Nanobody substitutions against a START-like domain

A tryptophan sits among acidic side chains on one face of a START-like domain-containing protein from Flavobacteriales. Together with a neighboring loop and a glutamate-rich helix, it forms the site for the nanobody studied here. All structures and changes in binding below come from computation, not from measurement.

Target sequence: MADKQKIELEFSVKSSVRILYQCLSTSTGLSEWFADDVTIKNDQARFEWDGSVEEAKILGKKQDLFIKYQMLEDEGTDYYFEFAIRIDPLTGDVGLFVTDFAEEDEVDEQSRLWESQINELRHILGG

Starting binder sequence: EVQLVESGGGVVQPGGSLRLSCVASRITFSLYYMAWYRQTPGNQRDWLATIMSRDRTFYADSVKGRFTVSRDNAKNTVYLQMNSLRPEDTALYYCRDRINNYWGQGTLVTVSS

A model of the two together, with the target as the first chain:
């Protein structure tokens, strides 16, 4: 497998920091937009899409600031995906920063997938 | 065993159209996120189009407006409608199950006069 490329994306989100963080870090929150079902226990995450299960570990987290996941298939590598929350100090706008890694020929699709998924998250937060 | 089988490739003149089909086995978990890619010899694969839940679609800039991805869940099939074909669209076309990272064997499209 070739080296993966880093993807860094920024999205504006209309939500409180606490509510946004719950959507990024809890079984219930992630099940609303990220996957069909999510179970988080003891820094282990289990994601289900259309009957297929993917497992990840939580590499680090800090309440209302960030959470970093590593899929089991990436164990032993420096690859991960991360959600981070930042507030624009001038406007007070809440920003969601996504870091991920993908093979070079998949970066465009992976970036568009994140845009689509974050739009779903925005919909849930506005609803 | 899960398999993806592409069909519909062939030889077509510039400006022509083709419709590719990707039939997934009954056991596939993959209709949730399906994608089309293509590859020419000596080059990496190029992403073209993705269809996800609720028939949400998105496209690479190079094919937007010319290609349309669609799905028929009753037939367990994903389609790629390709219009206004150009010689640079000549490639081996693959469908992909994004969730399980499964690929078909591909169908060849040749655009030449």
């Amino acid at each position: 497998m070739a080296d993966k490329q880093k993807i860094e994306l920024e999205f504006s989100v209309k939500s409180s920091v606490r509510i946004l963080y719950q959507c990024l870090s809890t079984s219930t929150g992630l099940s609303e937009w990220f996957a069909d079902d999510v179970t988080i226990k003891n820094d282990q995450a289990r994601f289900e899409w259309d009957g297929s299960v993917e497992e990840a570990k939580i590499l680090g987290k800090k309440q209302d600031l960030f959470i970093k996941y590593q899929m089991l298939e990436d164990e032993g590598t420096d690859y991960y995906f991360e959600f981070a929350i930042r507030i624009d100090p001038l406007t007070g706008d809440v920003g969601l920063f996504v870091t991920d890694f993908a093979e070079e020929d998949e970066v465009d699709e992976q970036s568009r997938l994140w845009e689509s998924q974050i739009n779903e998250l925005r919909h849930i937060l506005g609803g | 065993e899960v398999q993806l089988v592409e069909s519909g490739g062939g030889v077509v003149q510039p400006g022509g159209s083709l419709r590719l089909s990707c039939v997934a086995s009954r056991i596939t978990f993959s209709l949730y996120y399906m994608a089309w890619y293509r590859q020419t010899p000596g080059n990496q694969r190029d992403w073209l189009a993705t269809i996800m839940s609720r028939d949400r679609t998105f496209y690479a800039d190079s094919v937007k407006g010319r290609f349309t991805v669609s799905r028929d869940n009753a037939k367990n099939t994903v389609y790629l409608q390709m219009n206004s074909l150009r010689p640079e669209d000549t490639a081996l076309y693959y469908c992909r199950d994004r969730i399980n990272n499964y690929w078909g064997q591909g169908t060849l499209v040749t655009v030449s006069s």

Residues are numbered sequentially along each chain, not by an antibody scheme. In the starting model, binder Tyr32 in CDR1 and Ile99 in CDR3 rest against that tryptophan, target Trp49. Binder Tyr37, Thr50, Arg96 and Arg98 converge on target Glu109 in the helix, while binder Tyr33, Met52 and Phe58 cover target Leu113 one turn along. Every substitution is in the binder, and each mutant is made from the running best and compared with it.

What would you expect I99H to do to the strength of binding, if anything?

Prediction: Probably strengthen it. Binder Ile99 offers only a nonpolar surface to target Trp49, whereas His99 lies against target Glu54 and hydrogen bonds to it. A ring that can donate a hydrogen bond plausibly suits this partly acidic patch. I99H is carried forward.

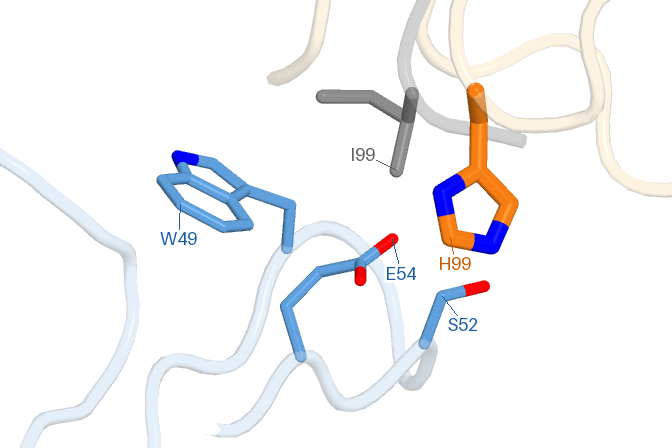
I99H is shown with the old side chain in gray, the new one in orange, and target Trp49, Ser52 and Glu54 in blue. Throughout, dashed lines are the polar contacts of just the one model drawn; some don't hold up in repeat predictions, and the text doesn't count them.

Up, down or flat: how does the mutant with Y32N and D55S affect binding?

Prediction: Down. Binder Tyr32 spans target Trp49, Asp50 and Ser52, but the shorter Asn32 reaches only Asp50. Binder Tyr33 picks up contact with target Trp49, while binder Arg54 loses its salt bridge to target Asp36. Position 55 in CDR2 has no lasting target contact before or after, and this pair alone cannot show which substitution is responsible. Neither is kept.

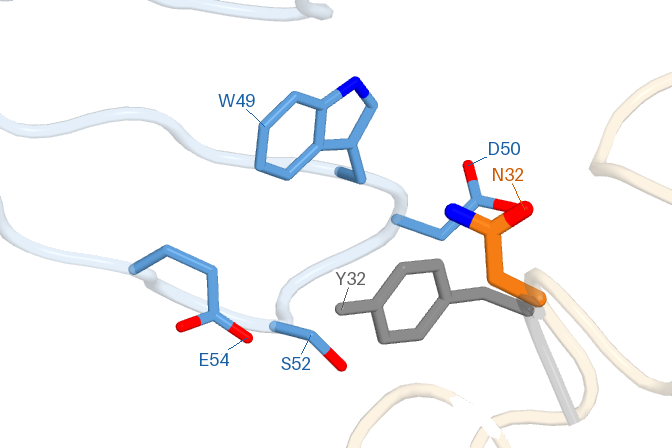
Y32N is shown with target Trp49, Asp50, Ser52 and Glu54.

Does M52Q weaken or strengthen the association with the target?

Prediction: Weakens it. Both side chains at this CDR2 position lean on target Leu113, but a polar amide is probably a poorer partner for leucine than methionine is. Hydrogen bonds from binder Gln44 to target Glu104 and from binder Arg56 to target Gln117 also disappear. The binder keeps Met52.

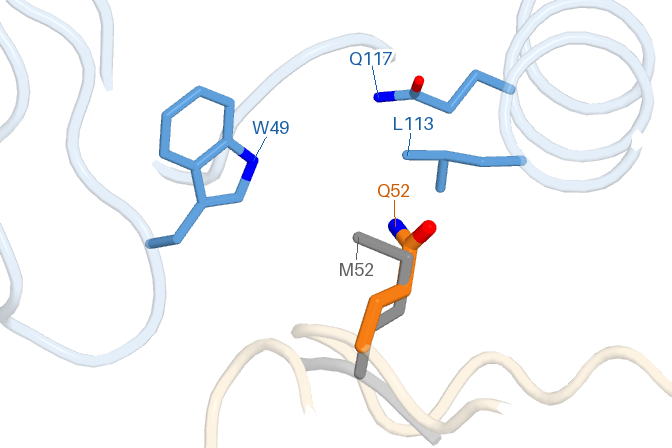
M52Q is shown with target Trp49, Leu113 and Gln117.

Would the mutant with Y32L and R56F bind less well than the running best?

Prediction: Yes, far less well. Binder Tyr32 covers the patch around target Trp49, and Arg56 in CDR2 hydrogen bonds to target Gln117 while lying against Glu120. Both replacements lack polar groups, which may matter on so polar a surface, but the mutant cannot be placed reliably, so its contacts are unknown. Both are dropped.

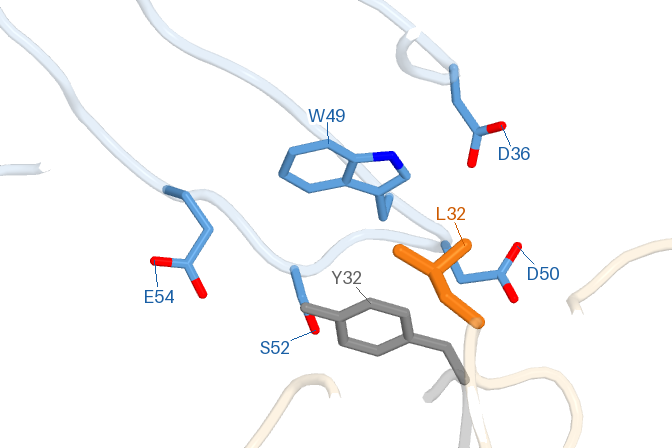
Y32L is shown with target Asp36, Trp49, Asp50, Ser52 and Glu54.

What is R56A likely to do to binding?

Prediction: Likely diminish it. Binder Arg56 reaches target Gln117 and Glu120, while alanine makes no lasting contact. This end of the target helix seems to favor a long side chain that donates hydrogen bonds. The arginine stays.

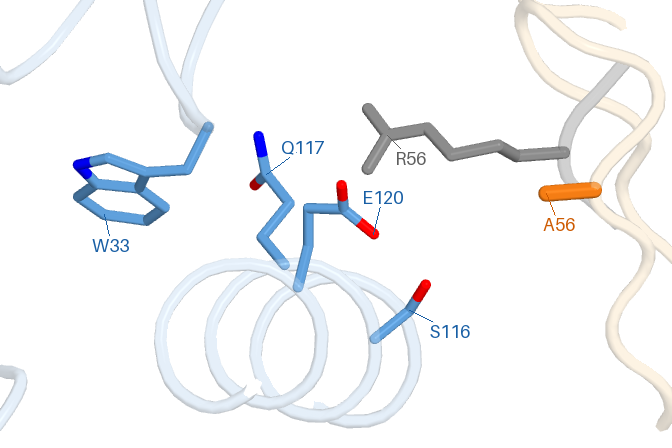
R56A is shown with target Trp33, Ser116, Gln117 and Glu120.

Does the mutant with S53K and Y59D hold on to the target more tightly?

Prediction: Seemingly not; its grip stays similar. In CDR2, Ser53 and Tyr59 only graze the target. Their replacements do more: Lys53 forms a salt bridge with target Asp36, and Asp59 makes a backbone hydrogen bond to target Arg112. Binder Arg56 also gains bonds to target Ser116 and Glu120. However, binder Arg54 gives up its own bridge to Asp36 and binder Tyr32 leaves target Ser52, so gains and losses may cancel. The running best is unchanged.

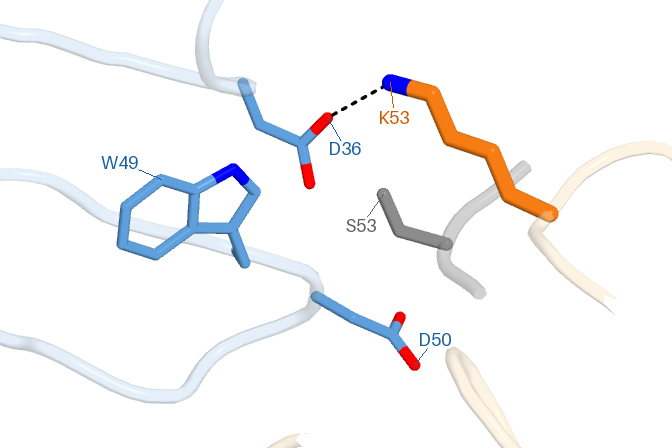
S53K is shown with target Asp36, Trp49 and Asp50.

What would you expect T50I together with Y59D to do to binding?

Prediction: Probably weaken it. In CDR2, Thr50 hydrogen bonds to target Glu109, whereas isoleucine has no hydroxyl and settles against target Leu113. Binder Asp59 makes no lasting contact this time, and binder Ser53 and Arg56 take up bonds to target Asp36. The lost hydroxyl is a plausible cause, though it is not tested alone. Neither substitution is kept.

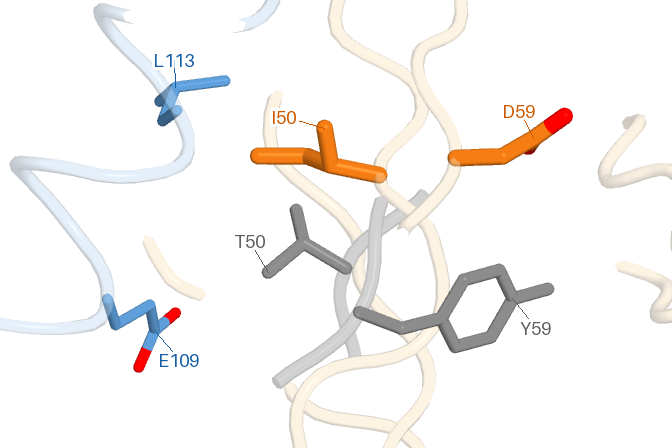
T50I and Y59D are shown with target Glu109 and Leu113.

Up, down or flat: how does D55S alone affect binding?

Prediction: Down, and sharply. Binder Asp55 has no consistent partner on the target, yet the mutant finds no dependable binding position. The contacts do not explain this, although the aspartate might help shape CDR2. It is retained.

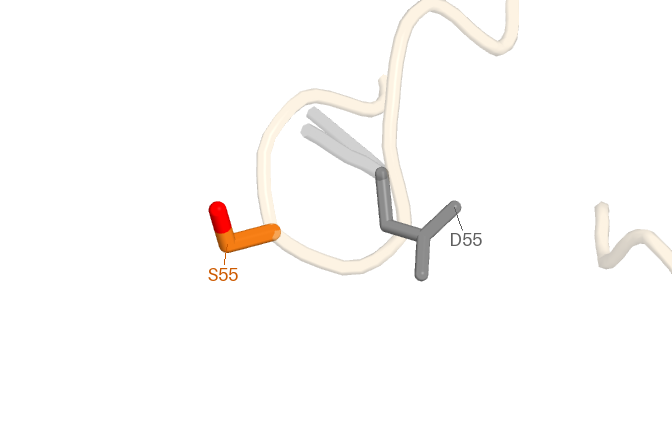
D55S is shown with the mutant laid onto the earlier design's pose, with no target residue near enough to draw.

Does the mutant with T28H and L31M weaken or strengthen the association?

Prediction: Strengthens it. Neither CDR1 position touches the target consistently, before or after. Elsewhere, binder Arg56 gains a hydrogen bond to target Ser116 and stops resting on Glu120. Any benefit appears indirect and cannot be assigned to either substitution. Both join the running best.

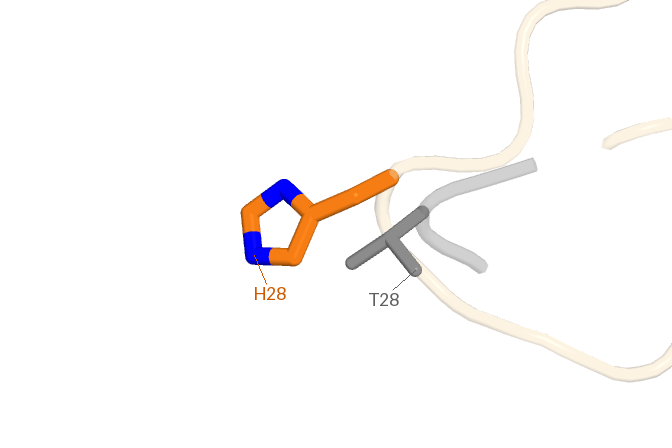
T28H is shown, with no target residue near enough to draw.

Would the mutant with A35G and F58W bind less well than the running best?

Prediction: Yes, much less well. In CDR2, Phe58 lies on target Arg112 and Leu113, and the larger tryptophan extends to Ser116. Meanwhile binder Met52 moves from target Leu113 to Trp49, binder Arg56 loses its bond to target Ser116, and binder Gly35 lacks alanine's faint contact with target Glu109. The bigger ring may crowd its neighbors, or glycine may loosen the fold. Both are dropped.

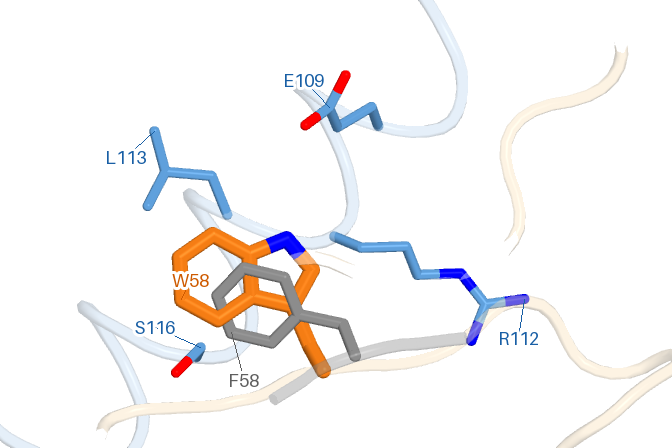
F58W is shown with target Glu109, Arg112, Leu113 and Ser116.

What are A35K and R56H together likely to do to binding?

Prediction: Likely diminish it greatly. Binder Ala35 brushes target Glu109, and binder Arg56 hydrogen bonds to target Ser116 and Gln117. The mutant's placement is too uncertain to give new contacts. Lysine may be too bulky despite its complementary charge, and histidine may lack arginine's reach. The running best stands.

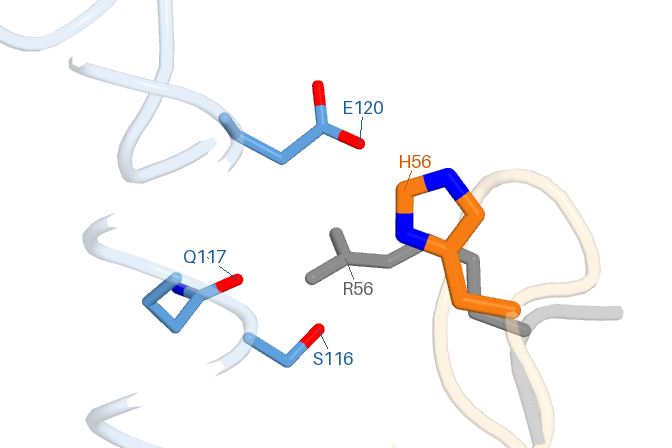
R56H is shown with target Ser116, Gln117 and Glu120.

Does the mutant with R98H and N100P hold on to the target more tightly?

Prediction: Seemingly yes. In CDR3, Arg98 forms salt bridges with target Glu106 and Glu109 and a hydrogen bond to Gln110. Binder His98 instead sits against Glu109 and hydrogen bonds to it, and binder Arg45 gains contact with target Asp105. Binder position 100 stays off the target, though proline may stiffen the loop. Whichever substitution is responsible, those salt bridges appear dispensable here. Both are carried forward.

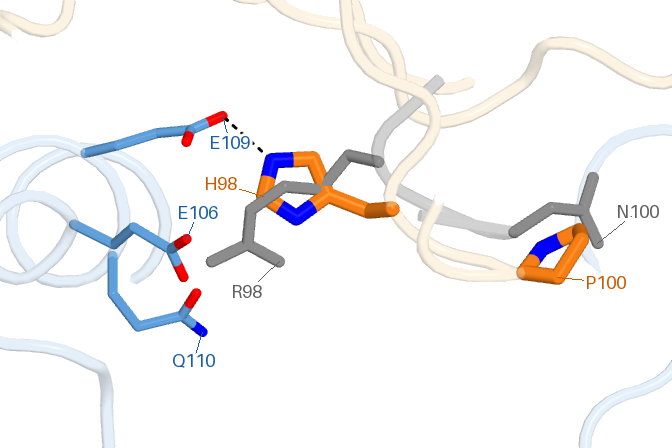
R98H and N100P are shown with target Glu106, Glu109 and Gln110.

What would you expect H98N to do to the strength of binding?

Prediction: Probably weaken it severely. Binder His98 both touches and hydrogen bonds to target Glu109, whereas the asparagine mutant yields no trustworthy arrangement. Asparagine can also donate hydrogen bonds, so reach or shape may be what it lacks. The histidine stays.

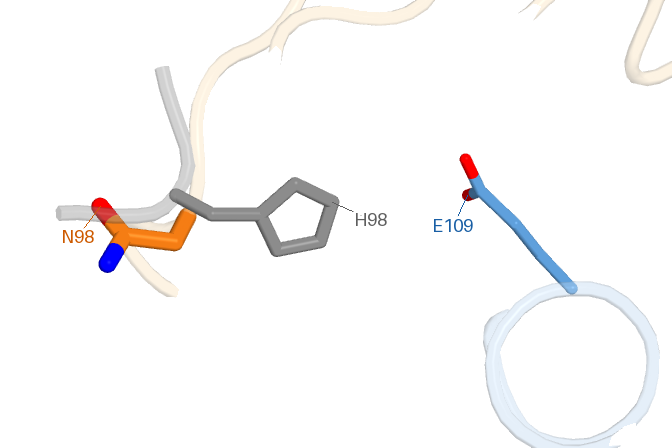
H98N is shown with target Glu109.

Up, down or flat: how does R96Y affect binding?

Prediction: Down. Arg96, at the base of CDR3, forms a salt bridge with target Glu106. Tyrosine lies against the same glutamate and hydrogen bonds to it, but a neutral ring probably complements this acidic stretch less well than a positive charge does. The binder keeps Arg96.

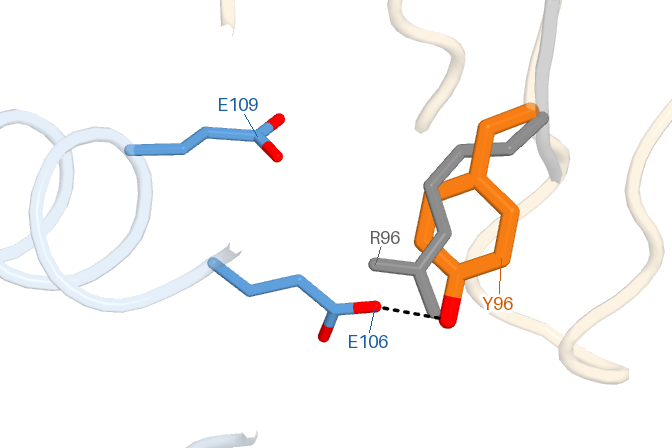
R96Y is shown with target Glu106 and Glu109.

Does the mutant with R54Y and H98Y weaken or strengthen the association?

Prediction: Weakens it greatly. Arg54 in CDR2 pairs with target Asp36, and binder His98 bonds to target Glu109. With both tyrosines, no credible complex emerges. Lost charge at the first position or added bulk at the second could be responsible. Neither is kept.

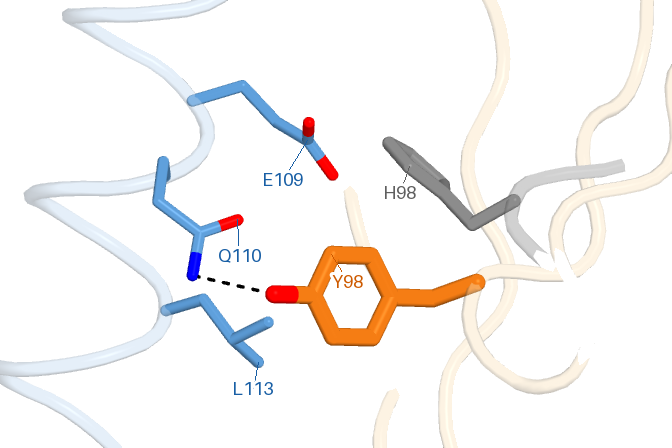
H98Y is shown with target Glu109, Gln110 and Leu113.

Would the mutant with Y32N alone bind less well than the running best?

Prediction: No, it would bind better. Binder Tyr32 spreads over target Trp49, Asp50 and Ser52 and hydrogen bonds to Glu54. Asparagine concentrates on target Asp50, with hydrogen bonds involving both backbone and side chain, while binder Arg54 gains a salt bridge to target Glu120. The earlier setback with Y32N may reflect its companion D55S, although the rest of the binder has also changed since then. Y32N is carried forward.

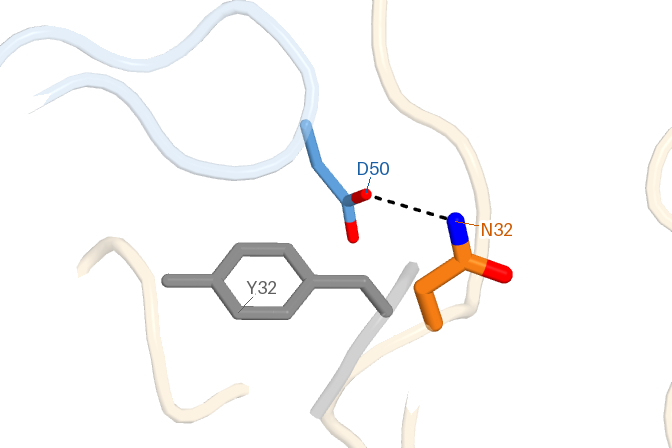
Y32N is shown with target Asp50, with the old binder laid onto the new pose.

What are F29W and H99S together likely to do to binding?

Prediction: Likely diminish it a great deal. Binder His99 rests on target Trp49 and Glu54 and hydrogen bonds to the latter, while serine only skims target Trp49 and Ser52. In CDR1, Trp29 loses phenylalanine's marginal contact with target Asp50. The missing histidine ring seems the likelier cause, but the two effects are not separated. Both are dropped.

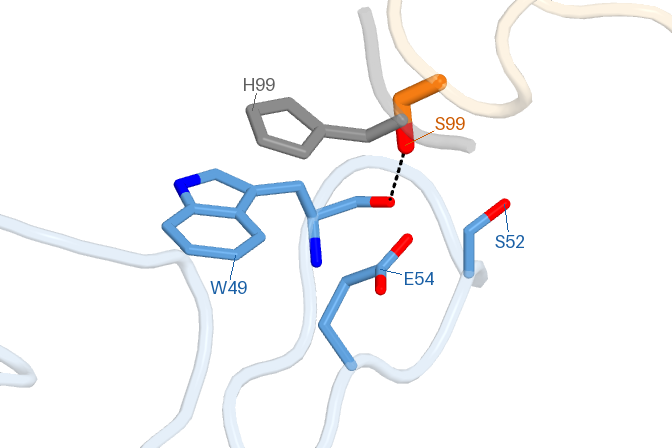
H99S is shown with target Trp49, Ser52 and Glu54.

Does the mutant with F29P and N32D hold on to the target more tightly?

Prediction: Seemingly yes. Binder Phe29 hardly meets target Asp50, whereas proline nestles against Asp50 and Gly51. Binder Asp32 keeps the backbone hydrogen bond to Asp50 but loses asparagine's side-chain bond and brings two negative charges close, which is normally unfavorable. Binder Arg26 and His28 gain hydrogen bonds to that same target residue, so a closer fit of CDR1 may outweigh the repulsion. Both are kept, and neither can be credited alone.

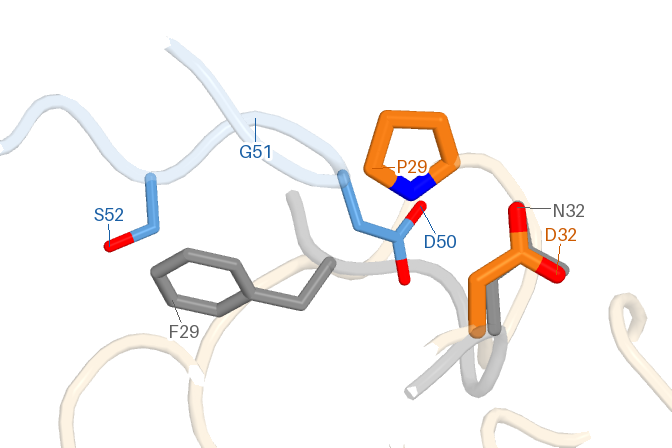
N32D and F29P are shown with target Asp50, Gly51 and Ser52.

This mutant is the best design overall. It carries T28H, F29P, L31M, Y32D, R98H, I99H and N100P, has a confidently modelled interface, and is predicted to bind far better than the starting nanobody.

Final binder sequence: EVQLVESGGGVVQPGGSLRLSCVASRIHPSMDYMAWYRQTPGNQRDWLATIMSRDRTFYADSVKGRFTVSRDNAKNTVYLQMNSLRPEDTALYYCRDHHPNYWGQGTLVTVSS

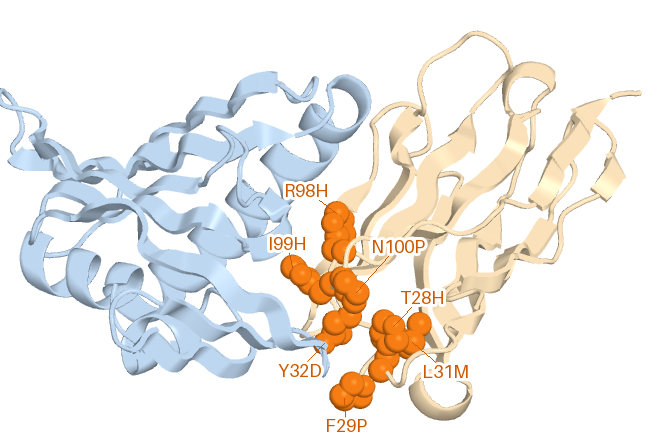
The whole final complex is shown with the target in pale blue, the binder in pale orange, and side chains that differ from the start as orange spheres.

Along the target helix, the predictions favor positive charge and hydrogen-bond donors facing the polar residues. Binder Arg96 meets target Glu106, binder Tyr37, Thr50 and His98 meet target Glu109, and the long binder Arg56 reaches target Ser116, Gln117 and Glu120. Between these groups, target Leu113 appears to want nonpolar cover, supplied by binder Met52 and Phe58. Framework residues Gln44, Arg45 and Trp47 also line the helix, though no substitution tests them.

Beside the helix, the predictions favor histidine at binder position 99, against target Trp49 and Glu54. They also favor a CDR1 that wraps target Asp50, with Pro29 and a short polar residue at position 32 in the final setting.

The predictions argue against shortening binder Arg56, removing the charge of Arg96, making Met52 polar, exchanging His98 for asparagine, or replacing Asp55 with serine even though it makes no lasting contact. Paired substitutions suggest, less firmly, avoiding a nonpolar residue at binder position 50, a larger ring at 58 and a small side chain at 99.